User: The target is a bacterial cupin: MIEKYNIFDEIPIDKNQEIFFEIFKNEKIKIEKIVSNGQKSPENFWYEQEKSEYILLLEGFAILQFEDFEVELKKGDCLNIKAFQKHRVKFTSLDEPTIWFAVFY
The starting nanobody, numbered sequentially along its chain, is: QVQLVETGGGLVQPGGSLRLSCTASGFKYFIAFMTWYRQAPGKQRELVAVIDDFGDNRNYTDSVRGRFTISRDNTKNMVYLQMNSLKPEDTAVYYCNVNFSESWGQGTQVTVSS

Here is the predicted structure of the unmutated complex.
């Protein structure tokens, strides 16, 4: 059976938390849609995860912070975060939703 | 309606152990992260531990690393904090949280004193 899903069909606006959607998961990969509405990582925490993560920003604006540099992301930008590479979200747009498509592999 | 209920706090001597539990209910969307925070009197609430939905990523603030262990039971939407080698500076009200949200429960008091 073919299941079609449009990433833009559900874009909730919630100022109290990021909204996570599990798009696909099997033994090898996980795919998530994430909607941010101004949220950023807690000031005292860096994410350091076992799986590599490939990110596409579908809408909005974000700043990712790595140990030694930052990366600004706008619509259409892609990047790969290697397993165990420390990162955090420094900023997401306050005036529009930021929509992330993330593949954990 | 979102509800977070923390239990397991108490009075313990230095070097002792406690296990905190939290039940999360009423959430509409996927719970990607579960967390523990703590707040000592007169201080800001601080992040203590984070666990992702698969348990692949567990992170701790430096002051508790090696002493505290976070875990979760996704079938019950529960998160736990095993606290070993407790110190007086661990005295605080402990709060659980989901998805780094602004929803909070009443917390559970942990007091470490001789």
């Amino acid at each position: 059976m073919i299941e079609k899903y449009n990433i833009f069909d559900e874009i909730p606006i919630d100022k109290n938390q990021e909204i996570f959607f599990e798009i696909f998961k099997n033994e090898k990969i996980k795919i998530e849609k994430i909607v941010s509405n101004g949220q950023k990582s807690p000031e005292n925490f860096w994410y350091e995860q076992e799986k590599s993560e490939y990110i596409l920003l579908l809408e909005g604006f974000a700043i990712l912070q790595f140990e030694d540099f930052e990366v600004e992301l706008k619509k259409g930008d892609c990047l790969n975060i290697k397993a165990f590479q420390k990162h955090r979200v420094k900023f997401t747009s306050l005036d529009e939703p930021t929509i992330w498509f993330a593949v954990f592999y | 309606q979102v509800q977070l209920v923390e239990t397991g706090g108490g009075l313990v001597q230095p070097g002792g152990s406690l296990r905190l539990s939290c039940t999360a209910s009423g959430f509409k969307y996927f719970i990607a992260f579960m967390t523990w925070y703590r707040q000592a009197p007169g201080k800001q609430r601080e992040l203590v531990a984070v666990i992702d939905d698969f348990g692949d990523n567990r992170n701790y603030t430096d002051s508790v690393r090696g002493r505290f262990t976070i875990s979760r039971d996704n079938t019950k939407n529960m998160v736990y904090l095993q606290m070993n080698s407790l110190k007086p500076e661990d005295t605080a009200v402990y709060y659980c949280n989901v998805n780094f949200s602004e929803s909070w429960g009443q917390g559970t008091q942990v007091t470490v004193s001789s």

Model: All structures and effects on binding here are computed estimates, with no experimental test behind them.

User: The first step is N57→L in CDR2. Is this variant predicted to bind more strongly than the parent sequence?

Model: No, the two are predicted to be about equivalent. N57 only grazes the target's Y47, E48 and Q49, while leucine rests against Y47 and Q49. The closer contact brings no evident gain, so the parent sequence stays.

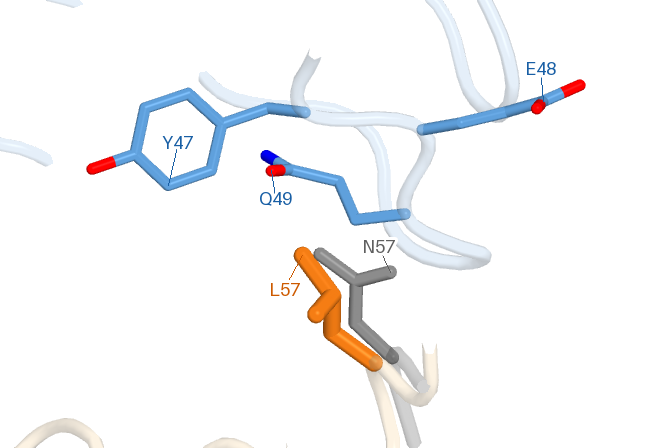
N57→L beside the target's Y47, E48 and Q49, with the old side chain gray, the new one orange and target residues blue. In every panel, a dashed line is a polar contact in that particular model; only those that persist from model to model count as bonds in the text.

User: Would F33→H in CDR1 make the modeled binding weaker or stronger?

Model: Weaker, most likely. Phenylalanine lies against the target's F20 and Y47, and histidine touches the same residues. Its ring is smaller and more polar, though, and probably suits this aromatic patch less well. F33 is kept.

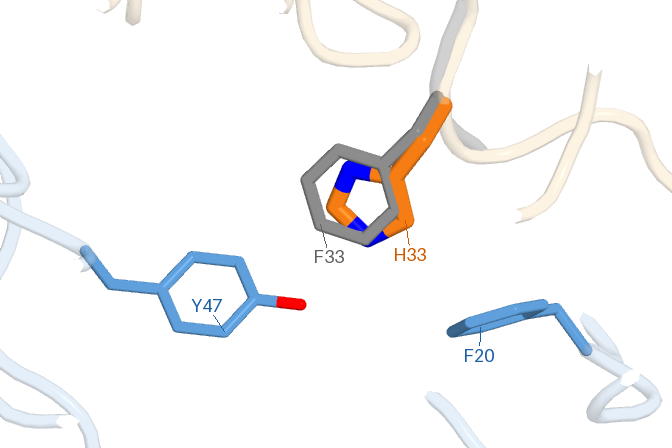
F33→H with the target's F20 and Y47.

User: Up, down or flat: how does V98→Y in CDR3 affect predicted binding?

Model: Down. Valine just brushes the target's Q17, whereas tyrosine leans on it and forms a hydrogen bond. The binder's E102 backbone and S103 also gain hydrogen bonds to the target's N16, although E102 loses its packing there. The contacts do not readily explain the decline, and V98 stays.

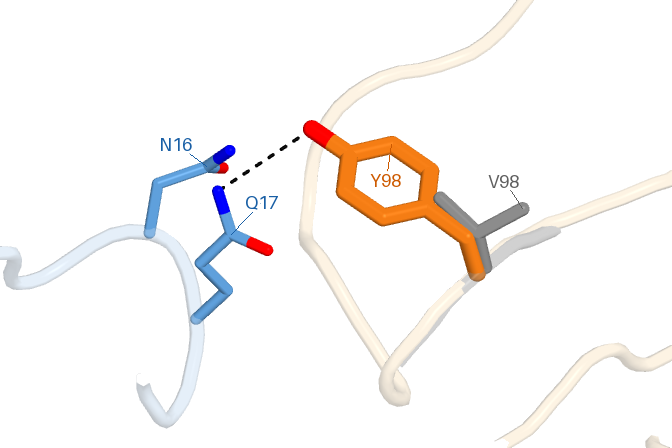
V98→Y near the target's N16 and Q17.

User: Is binding expected to get worse or better with Y29→I in CDR1?

Model: Much worse, most likely. Tyrosine sits against the target's P12, I19 and F21, and with isoleucine the binder has no reliable modeled placement. Isoleucine is hydrophobic too, so the inference is that this patch needs the reach or flat face of the ring. Y29 is retained.

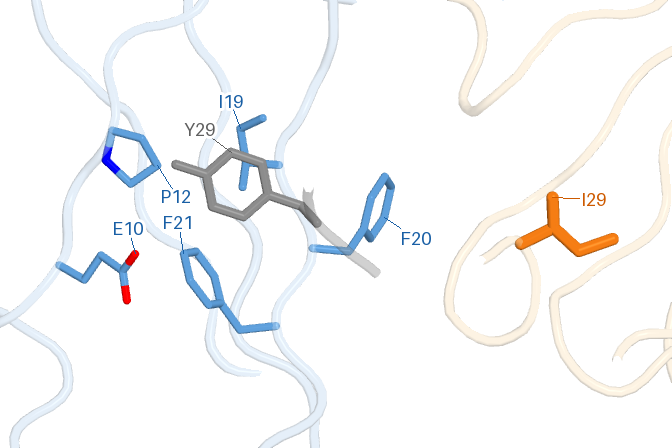
Y29→I, overlaid on the parent's pose, with the target's P12, I19 and F21.

User: In which direction does D53→E in CDR2 shift the predicted affinity?

Model: Upward; affinity likely rises. Aspartate forms a salt bridge with the target's K30 but lies close to the like charges of its E22 and E32. Glutamate keeps the bridge, also rests against K30, and is no longer close to E22, though E32 remains near.

Nearby, the binder's F54 trades the target's K25 for F104, and the binder's D56 and R58 gain hydrogen bonds to the target backbone at E50 and E48, respectively. The extra methylene may let CDR2 seat better while holding the salt bridge. This variant becomes the parent sequence.

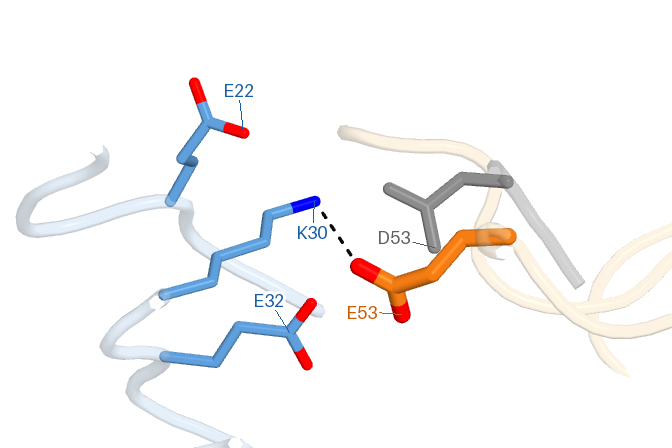
D53→E among the target's E22, K30 and E32.

User: Is the N99→G variant, in CDR3, a stronger predicted binder than this parent sequence?

Model: No, it is predicted to be far weaker. Asparagine lies against the target's F20, and with glycine no dependable complex emerges. Removing the side chain gives up that contact and may also loosen the loop. N99 stays.

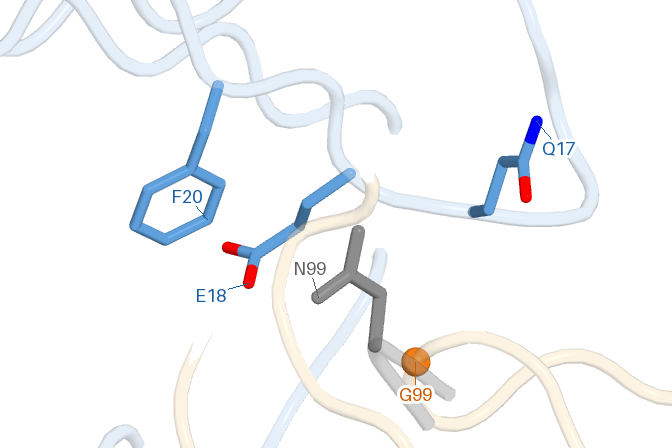
N99→G near the target's Q17, E18 and F20.

User: Would A32→R in CDR1 be expected to weaken binding or strengthen it?

Model: Probably neither; the two are roughly equal. Alanine touches the target's F20. Arginine keeps that contact, reaches the target's F104 and forms a salt bridge with the target's E32. The cost of confining a long, charged side chain may cancel those additions. The parent sequence keeps alanine.

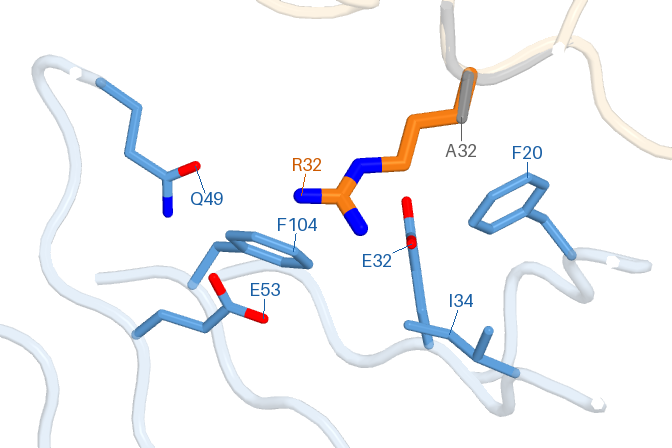
A32→R with the target's F20, E32 and F104.

User: Does predicted binding go up, go down or stay flat with N59→D in CDR2?

Model: Down. Asparagine rests on the target's F45, but aspartate only skims F45 and W46. The binder's R58 loses both its packing and its hydrogen bond at the target's E48, and the binder's D56 now touches E50 without the backbone hydrogen bond. A negative charge plausibly fits poorly beside this aromatic and acidic loop. N59 is kept.

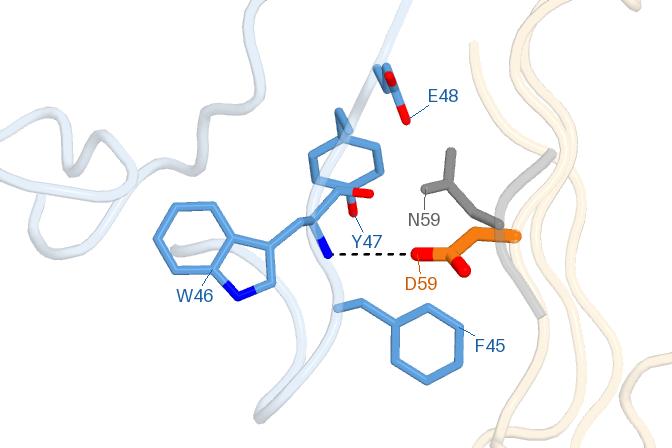
N59→D beside the target's F45, W46, Y47 and E48.

User: Does modeled binding get worse or better with N99→L?

Model: Far worse, most likely. Asparagine's contact with the target's F20 might seem to invite a hydrophobic residue, yet the leucine variant finds no convincing position on the target. Similar size is apparently insufficient, which suggests that the polar amide matters. The substitution is dropped.

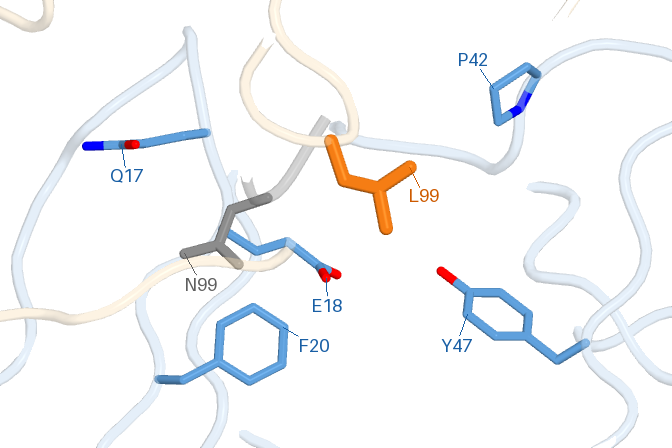
N99→L with the target's Q17, F20, P42 and Y47.

User: Which way is affinity predicted to move with N99→T?

Model: Sharply downward. Where asparagine meets the target's F20, threonine leaves the modeled complex undefined. It can form hydrogen bonds, but it is shorter and branches next to the backbone, so polarity alone does not seem to be enough. The parent sequence is unchanged.

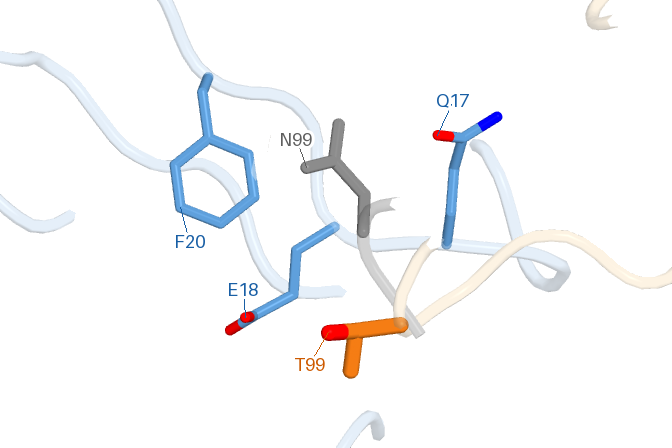
N99→T, overlaid on the parent's pose, near the target's Q17, E18 and F20.

User: Is N99→Q predicted to bind more strongly than the parent sequence?

Model: No, far more weakly in the prediction. Glutamine carries the same amide one methylene farther out, yet the arrangement with N99 against the target's F20 gives way to an uncertain one. Together with glycine, leucine and threonine, this suggests that the position needs asparagine's particular combination of length and polarity. N99 remains.

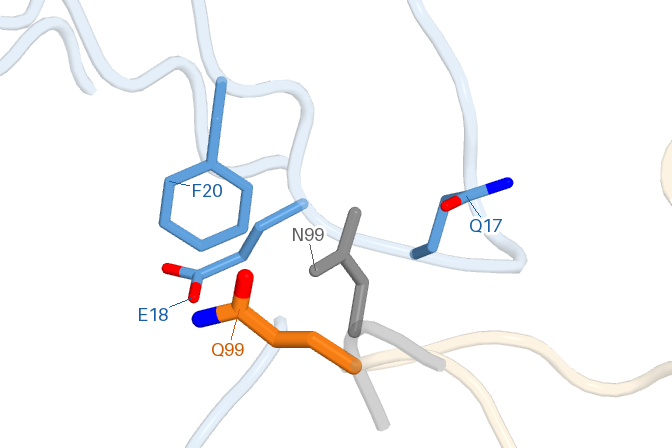
N99→Q, overlaid on the parent's pose, near the target's Q17, E18 and F20.

User: Would F30→W in CDR1 give weaker or stronger predicted binding?

Model: Much weaker, most likely. In the parent sequence, the binder's F30 makes a backbone-to-backbone hydrogen bond with the target's F20, and its side chain touches F20 and the target's K30. With tryptophan, the binder cannot be placed with confidence. The larger indole may be too bulky to allow that close backbone approach, and it is not adopted.

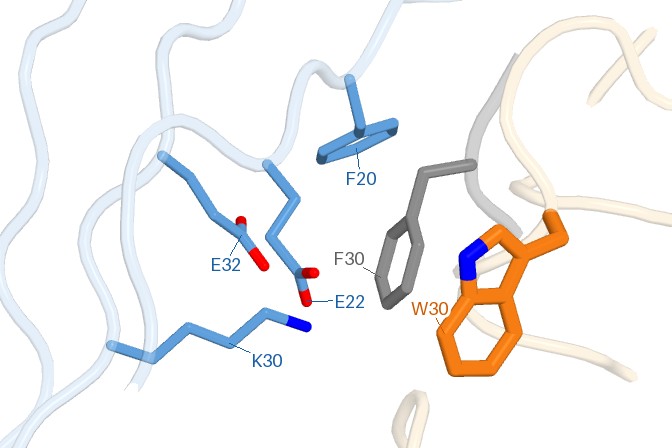
F30→W, overlaid on the parent's pose, with the target's F20, E22, K30 and E32.

User: Up, down or flat: what is the prediction for R58→K in CDR2?

Model: Down. Arginine hydrogen-bonds to the backbone of the target's E48 and lies against E48 and F84, while lysine holds no lasting contact. The binder's D56 also loses its hydrogen bond to the target's E50 backbone, although the binder's N57 gains contact with Q49. Both side chains are positive, so arginine's flat, hydrogen-bonding guanidinium group is probably what counts. R58 stays.

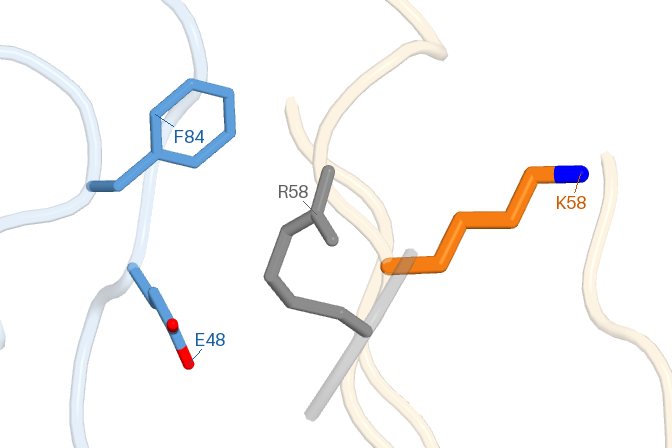
R58→K with the target's E48 and F84.

User: Is binding expected to worsen or improve with R58→T?

Model: To worsen greatly, most likely. Arginine spans the gap to the target's E48 and F84, and the threonine variant has no trustworthy bound arrangement. Threonine lacks the length and charge as well as the guanidinium group, which may be why it fares worse than lysine. Arginine is retained.

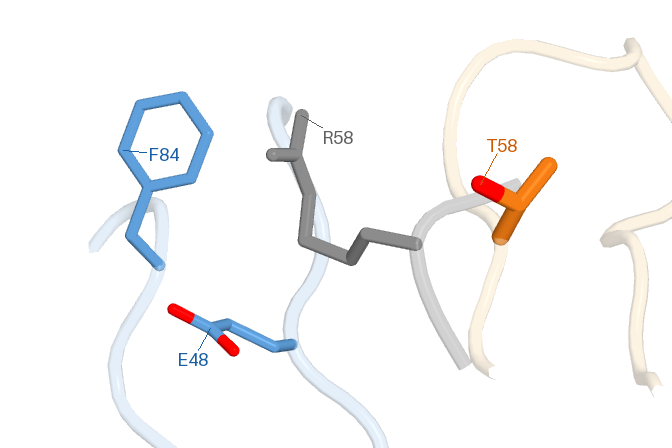
R58→T, overlaid on the parent's pose, with the target's E48 and F84.

User: In which direction does F30→L shift the predicted affinity?

Model: Upward; affinity likely rises. Leucine keeps the backbone hydrogen bond and side-chain contact with the target's F20, and touches the target's E32 in place of its K30. The binder's Y29 gains a hydrogen bond to the target's E10, while the binder's E53 stops resting against K30 but keeps the salt bridge. A smaller hydrophobic side chain may let CDR1 settle more comfortably. This variant becomes the parent sequence, carrying both E53 and L30.

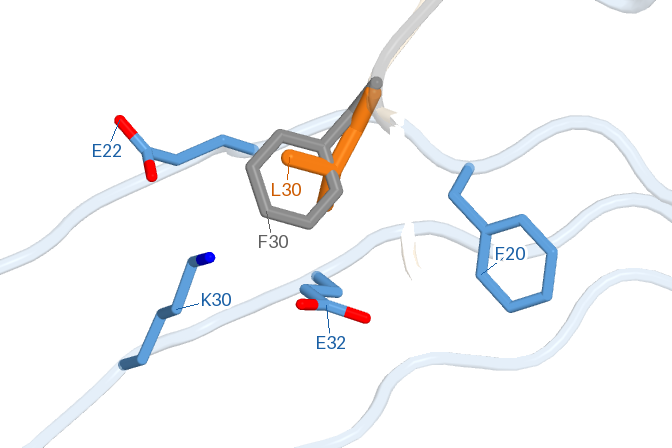
F30→L with the target's F20, E22, K30 and E32.

User: With L30 in place, is E53→D a stronger predicted binder than the parent sequence?

Model: No, it is predicted to be far weaker. Both acids form the salt bridge with the target's K30 and sit near the like charge of its E32, so the contacts do not account for a drop this large. The result does agree with the earlier preference for glutamate, whose extra reach may give better geometry. E53 is kept.

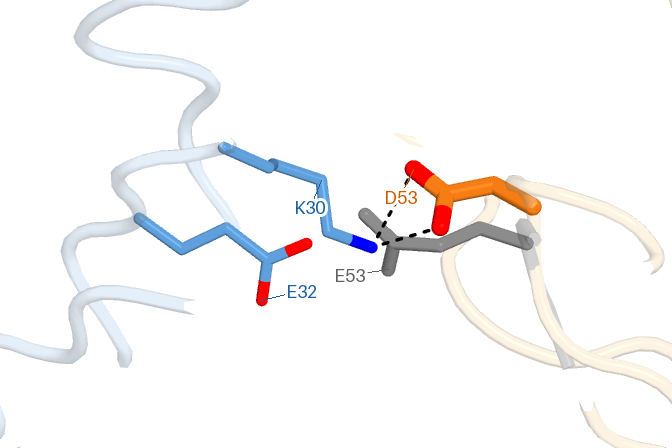
E53→D with the target's K30 and E32.

User: Would Y29→T make the modeled binding weaker or stronger?

Model: Far weaker, most likely. Tyrosine now hydrogen-bonds to the target's E10 while lying against I19 and F21, and with threonine the prediction settles on no clear complex. Threonine has a hydroxyl but, like isoleucine, lacks the long aromatic side chain that this site appears to need. Y29 stays.

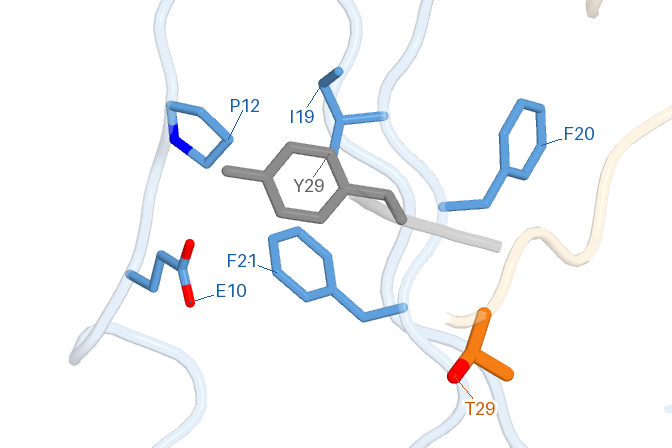
Y29→T, overlaid on the parent's pose, with the target's E10, I19 and F21.

User: Does L30→Y send predicted binding up or down, or leave it flat?

Model: Down. Tyrosine keeps leucine's backbone hydrogen bond and contact with the target's F20, and exchanges contact with the target's E32 for E22 and K30, hydrogen-bonding to the latter. The binder's E53 rests against K30 again, while the binder's Y29 regains the target's P12 but loses its hydrogen bond to E10. As with phenylalanine and tryptophan, a ring here seems to fit less well than leucine. L30 is retained.

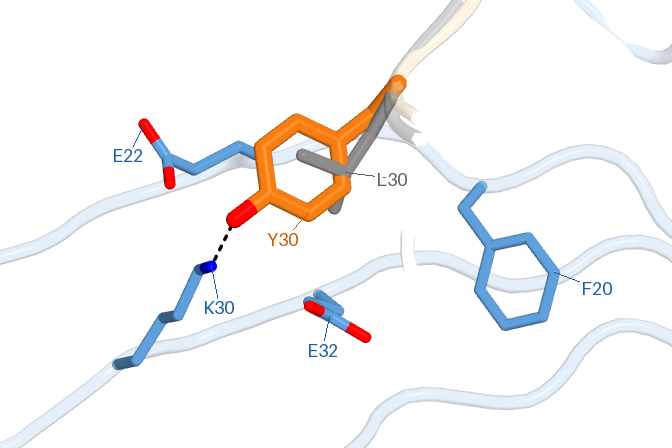
L30→Y with the target's F20, E22, K30 and E32.

User: Which design comes out best, and what does this target want from a binder?

Model: The best design carries D53→E and F30→L. It is predicted to bind far better than the starting nanobody, with a confidently modeled interface.

Its sequence is: QVQLVETGGGLVQPGGSLRLSCTASGFKYLIAFMTWYRQAPGKQRELVAVIDEFGDNRNYTDSVRGRFTISRDNTKNMVYLQMNSLKPEDTAVYYCNVNFSESWGQGTQVTVSS

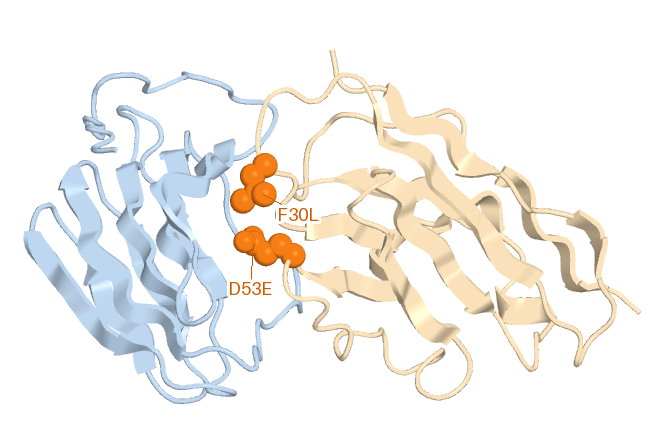
The whole final complex, with the target pale blue, the binder pale orange and the side chains that differ from the start as orange spheres.

The predictions favor a binder that surrounds the target's F20, here with L30, A32, F33 and N99. Binder position 30 does best with a moderately sized hydrophobic side chain, its backbone bonded to F20, and position 33 prefers phenylalanine to histidine. Position 29 favors tyrosine, which covers the target's I19 and F21 and reaches E10. Position 99 favors asparagine over every alternative tried, and in the final model it also hydrogen-bonds to the target's Q17.

In CDR2, the predictions favor glutamate at 53 for the target's K30, arginine at 58 for its E48 backbone and F84, and neutral asparagine at 59 against its F45. The binder's L47, V50 and F100 also cover F45, and its S101 to S103 meet the target's N16, though these positions are not varied.

The changes to avoid are short side chains in place of Y29, E53 or R58, aromatic bulk at 30 or 98, a negative charge at 59, and even the conservative swaps N99→Q and R58→K. Extra contacts alone, as with leucine at 57 or arginine at 32, bring no predicted gain.